Interviewer: How does an antibody grip a surface that mixes lysines and acidic residues with small greasy patches? That is the problem posed by this site on the stress-response A/B barrel domain-containing protein from the Fusarium solani species complex.

The target sequence is: MANRVHRITMFKMPSEADRAVLLEQYNKLSANQQKDGKPYILSMVVGAADEDARSQGYHFVSKTEFASMEDMKYYDEECKAHSDLKTTVKTLGVQGVLTIYFKPQAIGGIDNA

The starting antibody Fv is: VH: QVQLQQPGAELVMPGASVKLSCKASGYSFMVHYMHWVKQRPGEGLEWIGEILPYDGKTNDNQKFKGKATLTVDKSSSTAYMQLSSLTSEDSAVYYCARDLWGDDFADGMDYWGQGTSVTVSS VL: DIQMTQSPSSLSASLGGKVTITCKASQDVFIYFAWYQHKPGKGPRLLIHYTSILHPGIPSRFSGSGSGRDYSFSISNLEPVDIATYYCLQSSTGSTFGAGTKLELK

Predicted starting complex, target first:
């Protein structure tokens, strides 16, 4: 956990119907993701944003965790399950995207202390 | 290093068919769409279609229905486009291009072949 | 089918100057918009994807913006290597190139 690569992707996607399709695609990603026949995404948390003016128009978030930069590169460049998600996303009304990734510099909370 | 290798030229007869090749190397061929693009002399770029090597699924420009057929050979990492019933209107440079792969919905043709010049002559 | 209207068809500009090229789509194409550079004898080169995101290795003097149906692309601090034809591309529904803009130096 401490050495993981954390990744956040946020979408500006005003259509509720489109967000439902996107959520289903992330469920398929979770079920089908594999590297050399084994699951490799260590954590995936996905959801629609609750209403809040501070959200600045972002409607949907995906947070993933990988064991290494190599695994994140595999996710982006070689993973078939991720390719299937991207193909479907191209049919959806995306008006903006933000992706960031990082390695933890501070870790806390009751479960991680 | 990502590379897309295309033959430089093809000379073909009117009414014939030609099968253009695009040999890919340096990346995971199976999970990147391969696009095909046409350019006639003195004209702009025209999208023909795309194919996903993994399952052979295509998205094709309706204008090229019946003219262009996209296929792949997974074992050689080679994409093909067959042009049928050739006329002078088919004389053009034909490019293959790999789709961009990155963020959760990456899009764009980030690597291109050098193009094959097809000349249809009597 | 989505139609693309790219303007202007040709440009003449001075070294160090700035040019702007526009494209209009016949329907909303959202973020699914890109810009390409094409020089004779080479394959096209991706400059900008997702409307405004520079492809790795592309200088920051290239920029893109837009939404809905209206998109624009600019080059600032023009250099001789920028002589080329530029194309917009929508990829929301199939893919459609604009007709192209030939850039020449004065």

Designer: It has to suit charged helices and the neighboring loop and strands at once. All structures and outcomes here are computed from models of the interface, not measured. Numbering is sequential along each chain, with no antibody scheme. Each mutant is compared with the parent, the best design so far.

Interviewer: What does heavy-chain D104Q do, in CDR-H3?

Designer: It ranks about the same, so the parent stays. The aspartate forms a salt bridge with target R7, while neutral glutamine finds no lasting partner. Heavy-chain D107 gains contact with target K90. That salt bridge seems dispensable here.

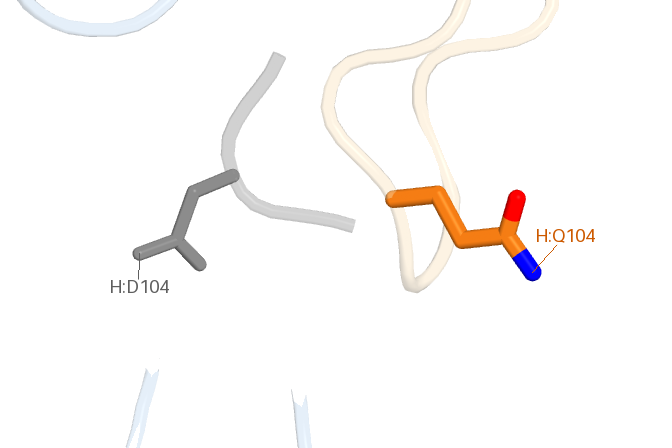
Heavy-chain D104Q, with the old binder overlaid on the new pose, the old side chain gray and the new orange; target residues, blue in close-ups, are too distant to appear. The close-ups each come from a single predicted structure, whose polar contacts are dashed; the text follows the consensus of the predictions, so the two can differ.

Interviewer: And heavy-chain L52S, in CDR-H2?

Designer: The modelled interaction is essentially unchanged. Leucine only grazes target S83, and the smaller serine makes no persistent contact. Other contacts rearrange, but there is apparently little to lose at this position. Leucine stays.

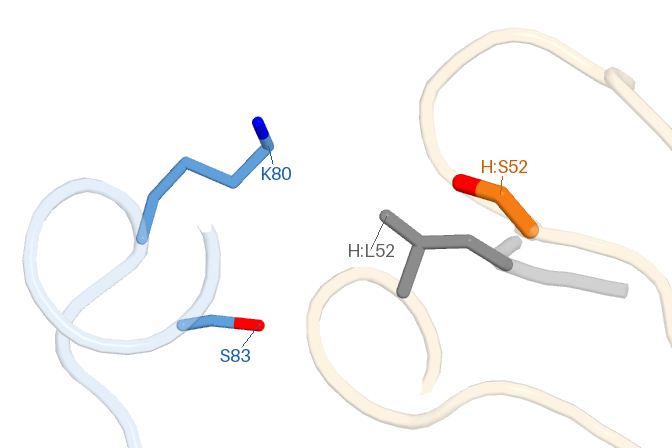
Heavy-chain L52S beside target K80 and S83.

Interviewer: What about heavy-chain S28W+D107K?

Designer: The calculation disfavors it. In the parent, S28 in CDR-H1 rests against target E78, and D107 in CDR-H3 pairs with target K90. The mutant cannot be placed reliably, so its contacts are unknown. Tryptophan's bulk or a lysine facing another lysine could be responsible, but the pair doesn't separate them.

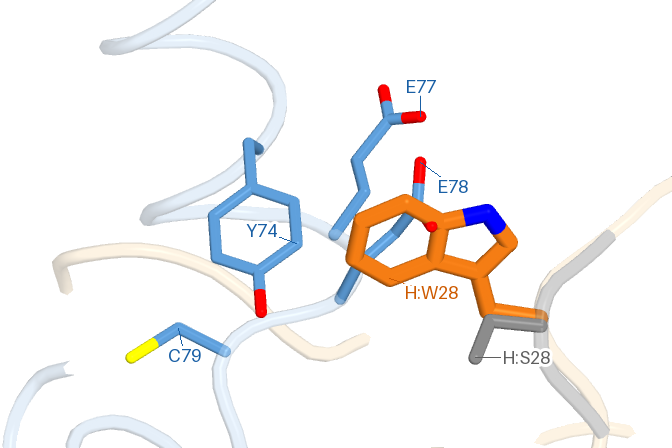
Heavy-chain S28W, overlaid on the parent's pose, near target Y74, E77, E78 and C79.

Interviewer: How does heavy-chain Y54E fare, in CDR-H2?

Designer: It ranks level with the parent and is not kept. Glutamate lies against target K80, as tyrosine does. The charges are complementary, but no salt bridge appears, and the ring seems unnecessary for this contact.

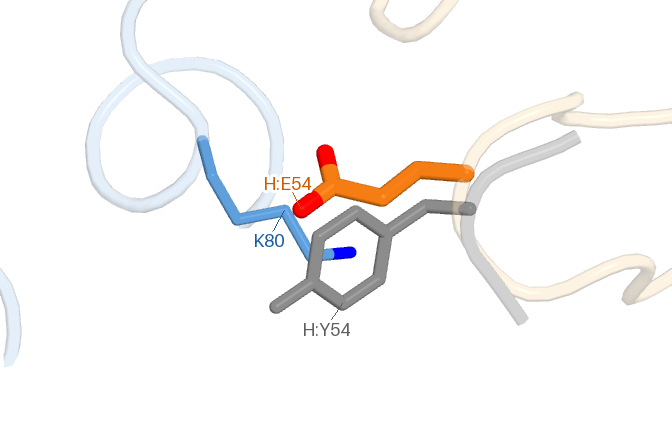
Heavy-chain Y54E beside target K80.

Interviewer: And heavy-chain V31R, in CDR-H1?

Designer: This mutant is predicted to bind more weakly. Valine nestles against target E78 and K80, with a backbone hydrogen bond to S83. With arginine, no trustworthy pose emerges. A long, positive side chain may fit poorly so close to K80, despite the nearby glutamates.

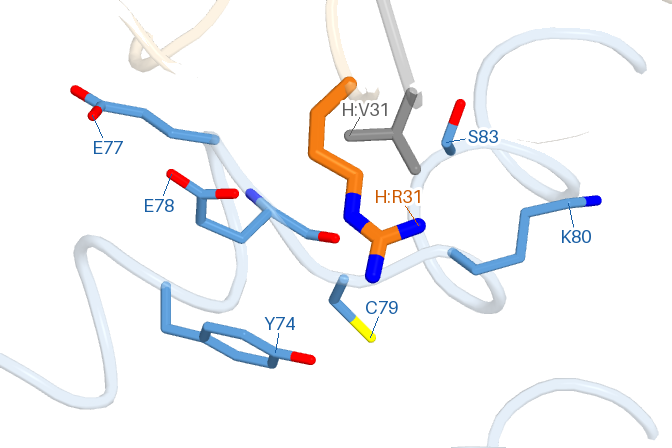
Heavy-chain V31R amid target Y74, E77, E78, C79, K80 and S83.

Interviewer: What happens with heavy-chain W101K + light-chain Y32M?

Designer: It ranks worse. The parent's W101, in CDR-H3, lies against target K86. Its light-chain Y32, in CDR-L1, contacts target K90, L92 and V94 and hydrogen bonds to the backbone of V89 and L92. The mutant's placement is uncertain. Losing either ring could matter, as could putting a positive charge beside K86.

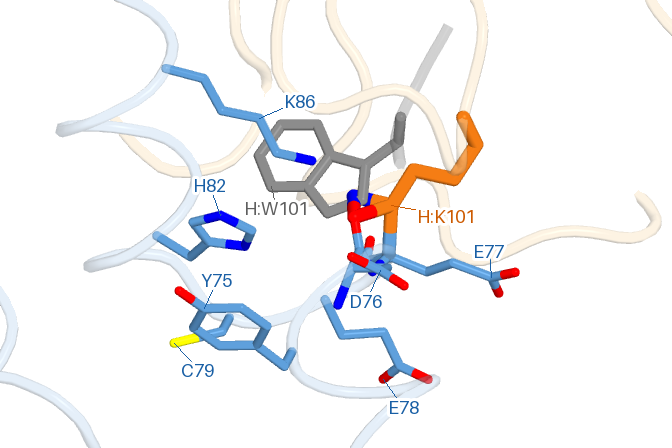
Heavy-chain W101K near target Y75, D76, E77, E78, C79, H82 and K86.

Interviewer: What about heavy-chain H32R+F105L?

Designer: The modelled interaction gets stronger, and this becomes the parent. In CDR-H1, histidine's hydrogen bond to the target E77 backbone disappears, and arginine has no regular partner. In CDR-H3, phenylalanine touches target F11 and V89, whereas leucine sits among V89, V94 and V97, a plausible home for a branched hydrocarbon. Heavy-chain D103 also gains a hydrogen bond to target T99, while G102 loses its bond to K86. Neither mutation can take the credit from this comparison.

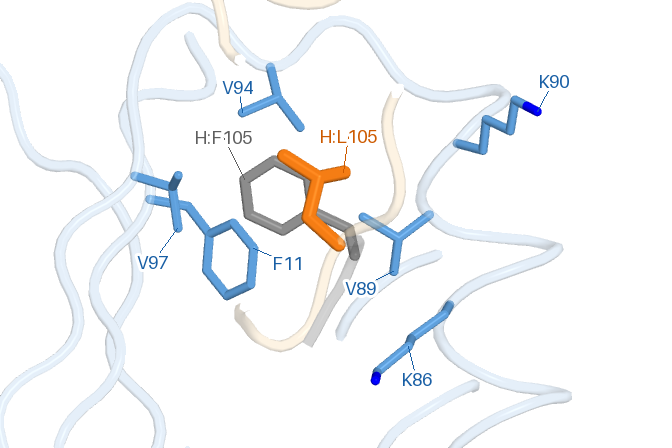
Heavy-chain F105L among target F11, K86, V89, K90, V94 and V97.

Interviewer: And heavy-chain A106R, in CDR-H3?

Designer: It is predicted to bind more tightly and is carried forward. Alanine just brushes target K90. Arginine extends along K90 and V94 and hydrogen bonds to the backbone of K90 and L92. Backbone carbonyls near a helix end are good partners for its guanidinium group, which may explain why a positive residue works beside a lysine.

The antibody also resettles. Heavy-chain Y33 meets target K90, G102 regains its bond to K86, and D104 gives up its salt bridge with R7.

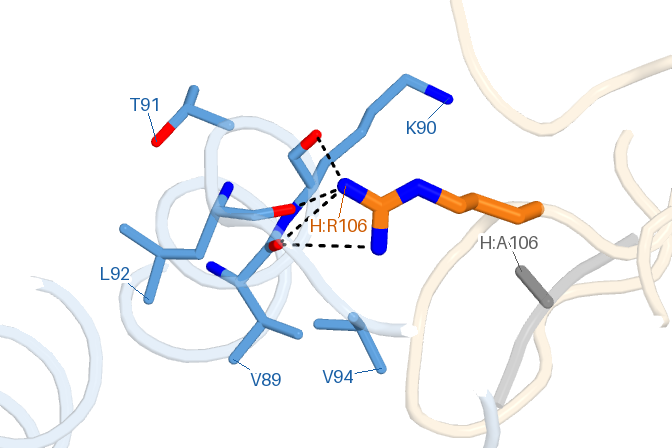
Heavy-chain A106R, with the old binder overlaid on the new pose, near target V89, K90, T91, L92 and V94.

Interviewer: What does light-chain F33L do, in CDR-L1?

Designer: The calculation favors it, making it the new parent. Neither residue keeps in touch with the target, so contacts don't explain the gain. Leucine might change how the loop supports light-chain I31 and Y32, but that is conjecture.

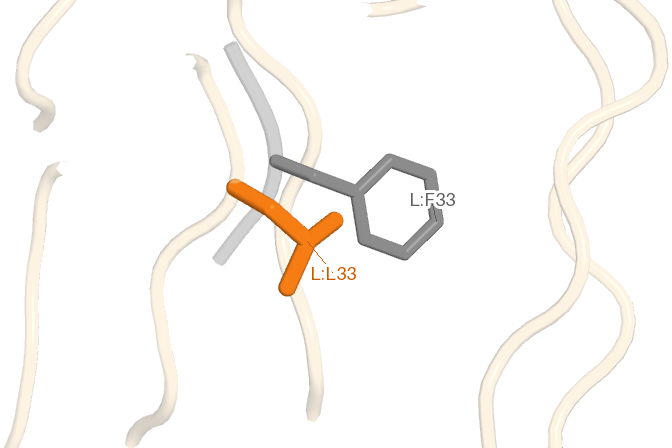
Light-chain F33L, with no target residue near enough to show.

Interviewer: How about heavy-chain R32H+G102T?

Designer: It ranks far worse. Histidine recovers the bond to the target E77 backbone, which arginine lacks. In CDR-H3, glycine's backbone bond to target K86 dwindles to a glancing contact with threonine. The antibody shifts, and heavy-chain W101 loses its own backbone bond to K86, while Y33 and E50 let go of target K90. Either mutation could be responsible.

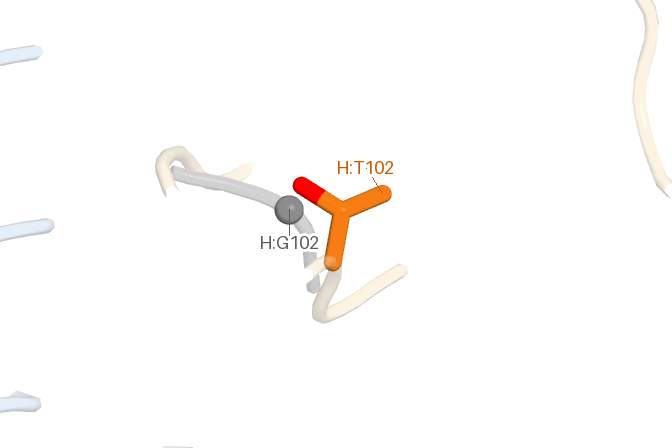
Heavy-chain G102T, with no target residue within drawing range.

Interviewer: And heavy-chain Y33W, in CDR-H1?

Designer: The modelled interaction gets much weaker. Tyrosine touches target T87 and K90, while tryptophan keeps only K90. Heavy-chain W101 gains contact with target D76 but loses S83 and K86, including the backbone bond. The larger ring may disturb the seating of CDR-H3.

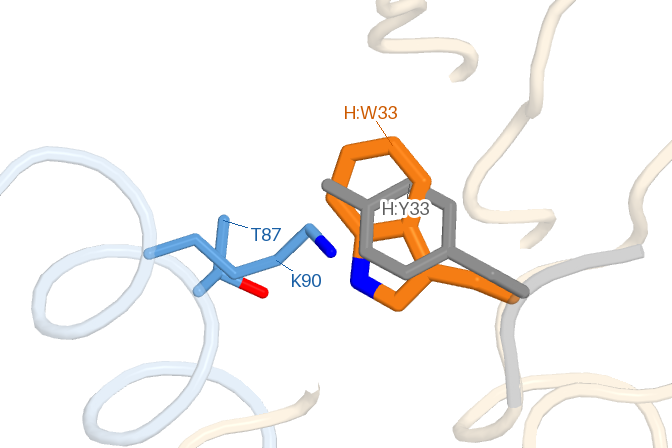
Heavy-chain Y33W beside target T87 and K90.

Interviewer: What if the mutant is heavy-chain R32H+Y33W?

Designer: It is disfavored, though less sharply than Y33W alone. Neither arginine nor histidine holds on to the target here, and tryptophan retains both T87 and K90. Yet heavy-chain W101 again loses target S83 and its backbone bond to K86, and L105 loses T87. Preserving local contacts seems insufficient when CDR-H3 is disturbed.

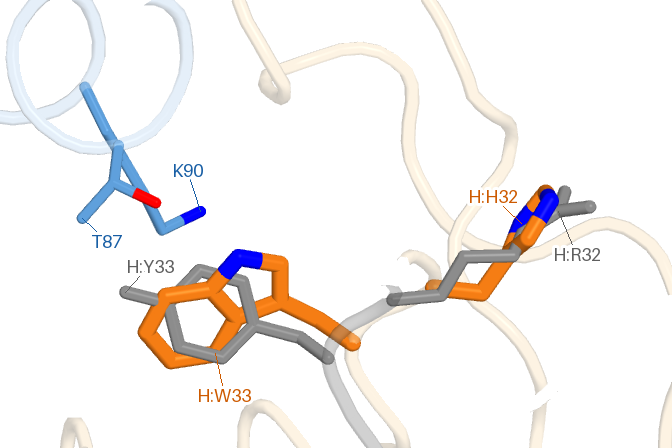
Heavy-chain R32H+Y33W with target T87 and K90.

Interviewer: And heavy-chain R32H by itself?

Designer: Predicted binding is much weaker. Histidine bonds to the target E77 backbone, but the antibody moves. Heavy-chain W101 and G102 lose their backbone bonds to target K86, and Y33 leaves K90. The returning salt bridge between heavy-chain D104 and target R7 doesn't compensate. So arginine matters in this parent despite lacking a stable contact, perhaps by influencing loop shape. This loss and that of Y33W clearly don't add up when combined.

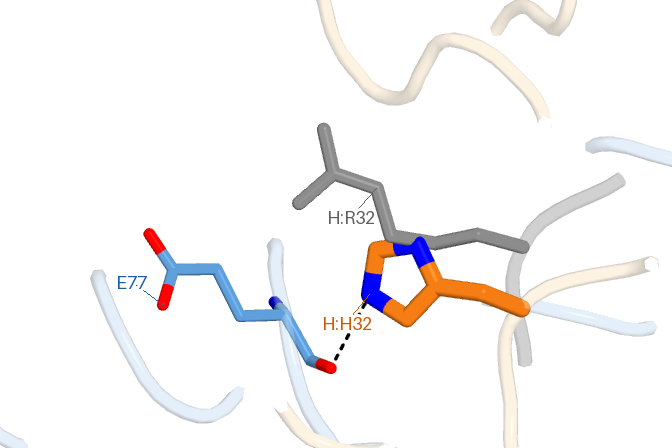
Heavy-chain R32H beside target E77.

Interviewer: What about heavy-chain G102T alone?

Designer: The calculation strongly disfavors it. Threonine only skims target K86, where glycine makes a backbone hydrogen bond. Heavy-chain W101 loses its bond to K86 too, L105 loses target T87, and R106 loses a bond to the V89 backbone. Glycine probably allows a close approach or a turn that a branched residue cannot match. Each half of R32H+G102T is therefore costly on its own.

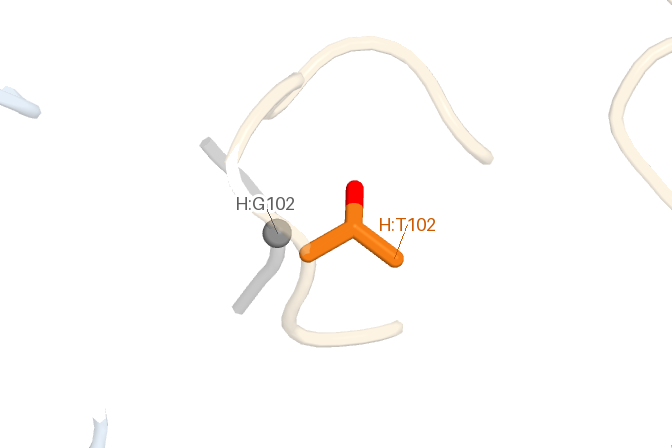
Heavy-chain G102T as a single mutation, with no target residue close enough to appear.

Interviewer: How does heavy-chain S28Y+Y54F do?

Designer: It ranks far below the parent. There, S28 lightly touches target E77 and E78, and Y54 lies against K80. The mutant has no dependable pose to inspect. Both mutants with a large ring at heavy-chain 28 fare poorly, which suggests crowding, but each carries another mutation, and the loss of tyrosine's hydroxyl could matter here.

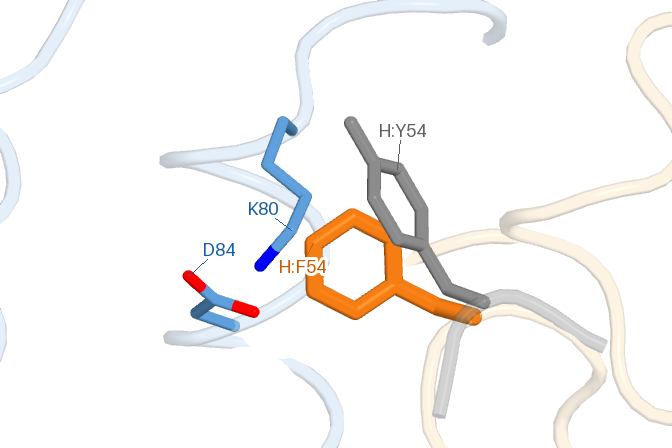
Heavy-chain Y54F, overlaid on the parent's pose, near target K80 and D84.

Interviewer: And heavy-chain Y33V + light-chain F30Y?

Designer: This one is predicted to bind much more weakly. Valine gives up tyrosine's contacts with target T87 and K90, while the light-chain ring in CDR-L1 stays against target Q95. Heavy-chain W101 loses its backbone bond to K86, and new hydrogen bonds from heavy-chain S28 and Y54 to target E78 and D84 don't make up for the losses. The short valine is the likelier cause, though it isn't isolated.

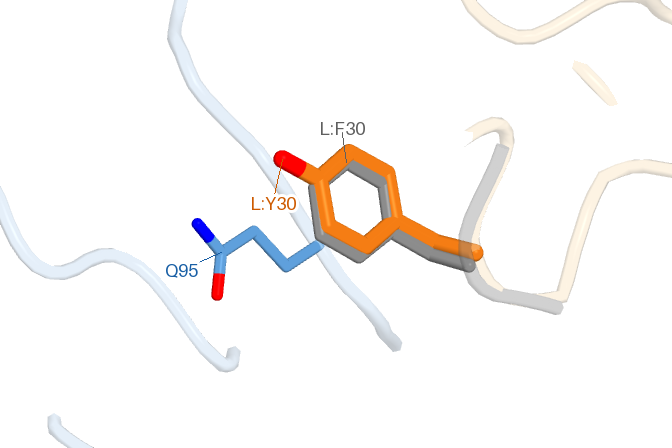
Light-chain F30Y beside target Q95.

Interviewer: What does heavy-chain Y54D do?

Designer: The ranking hardly moves, so tyrosine stays. Aspartate keeps the contact with target K80 and adds a salt bridge to it, but also sits near the negative target D84. Attraction and repulsion may cancel. As with glutamate, an acid here offers no clear gain.

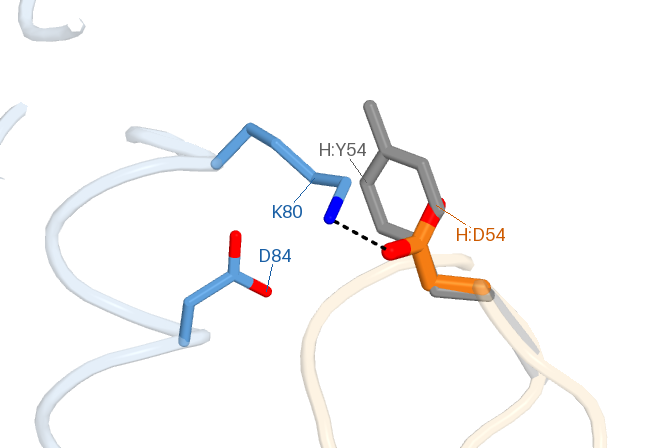
Heavy-chain Y54D with target K80 and D84.

Interviewer: Which design comes out best overall?

Designer: The one carrying heavy-chain H32R+F105L+A106R and light-chain F33L. It ranks far better than the start, and its interface is predicted with confidence.

Its sequence is: VH: QVQLQQPGAELVMPGASVKLSCKASGYSFMVRYMHWVKQRPGEGLEWIGEILPYDGKTNDNQKFKGKATLTVDKSSSTAYMQLSSLTSEDSAVYYCARDLWGDDLRDGMDYWGQGTSVTVSS VL: DIQMTQSPSSLSASLGGKVTITCKASQDVFIYLAWYQHKPGKGPRLLIHYTSILHPGIPSRFSGSGSGRDYSFSISNLEPVDIATYYCLQSSTGSTFGAGTKLELK

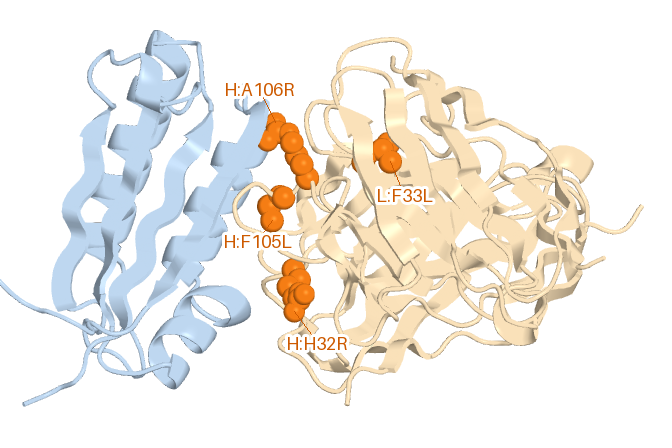
The final complex, with the target pale blue, the binder pale orange and the side chains changed from the start as orange spheres.

Interviewer: So what does this target want from a binder?

Designer: The predictions favor a close fit along the target helix around K86 and K90. Heavy-chain W101 and G102 bond to K86 through their backbones, and losing the W101 bond repeatedly accompanies weaker modelled binding. Keep tryptophan and glycine there. Target K90 is met by heavy-chain Y33, the acidic E50, the hydrophobic L105 and R106, whose long side chain suits the target backbone from V89 to L92.

Alongside, heavy-chain D103 pairs with target R7 and T99, while light-chain F30, I31, Y32 and Y50 cover target V94 through V97 with aromatic and hydrophobic side chains. Heavy-chain R32 and light-chain L33 are favored without lasting target contacts, whereas heavy-chain 54 tolerates tyrosine or an acid.

In the heavy chain, the predictions argue against arginine at 31, histidine at 32 in the final design, tryptophan at 33 and threonine at 102. More tentatively, they disfavor valine at 33 and large rings at 28. Above all, they discourage gaining a peripheral bond at the expense of the fit around target K86 and K90.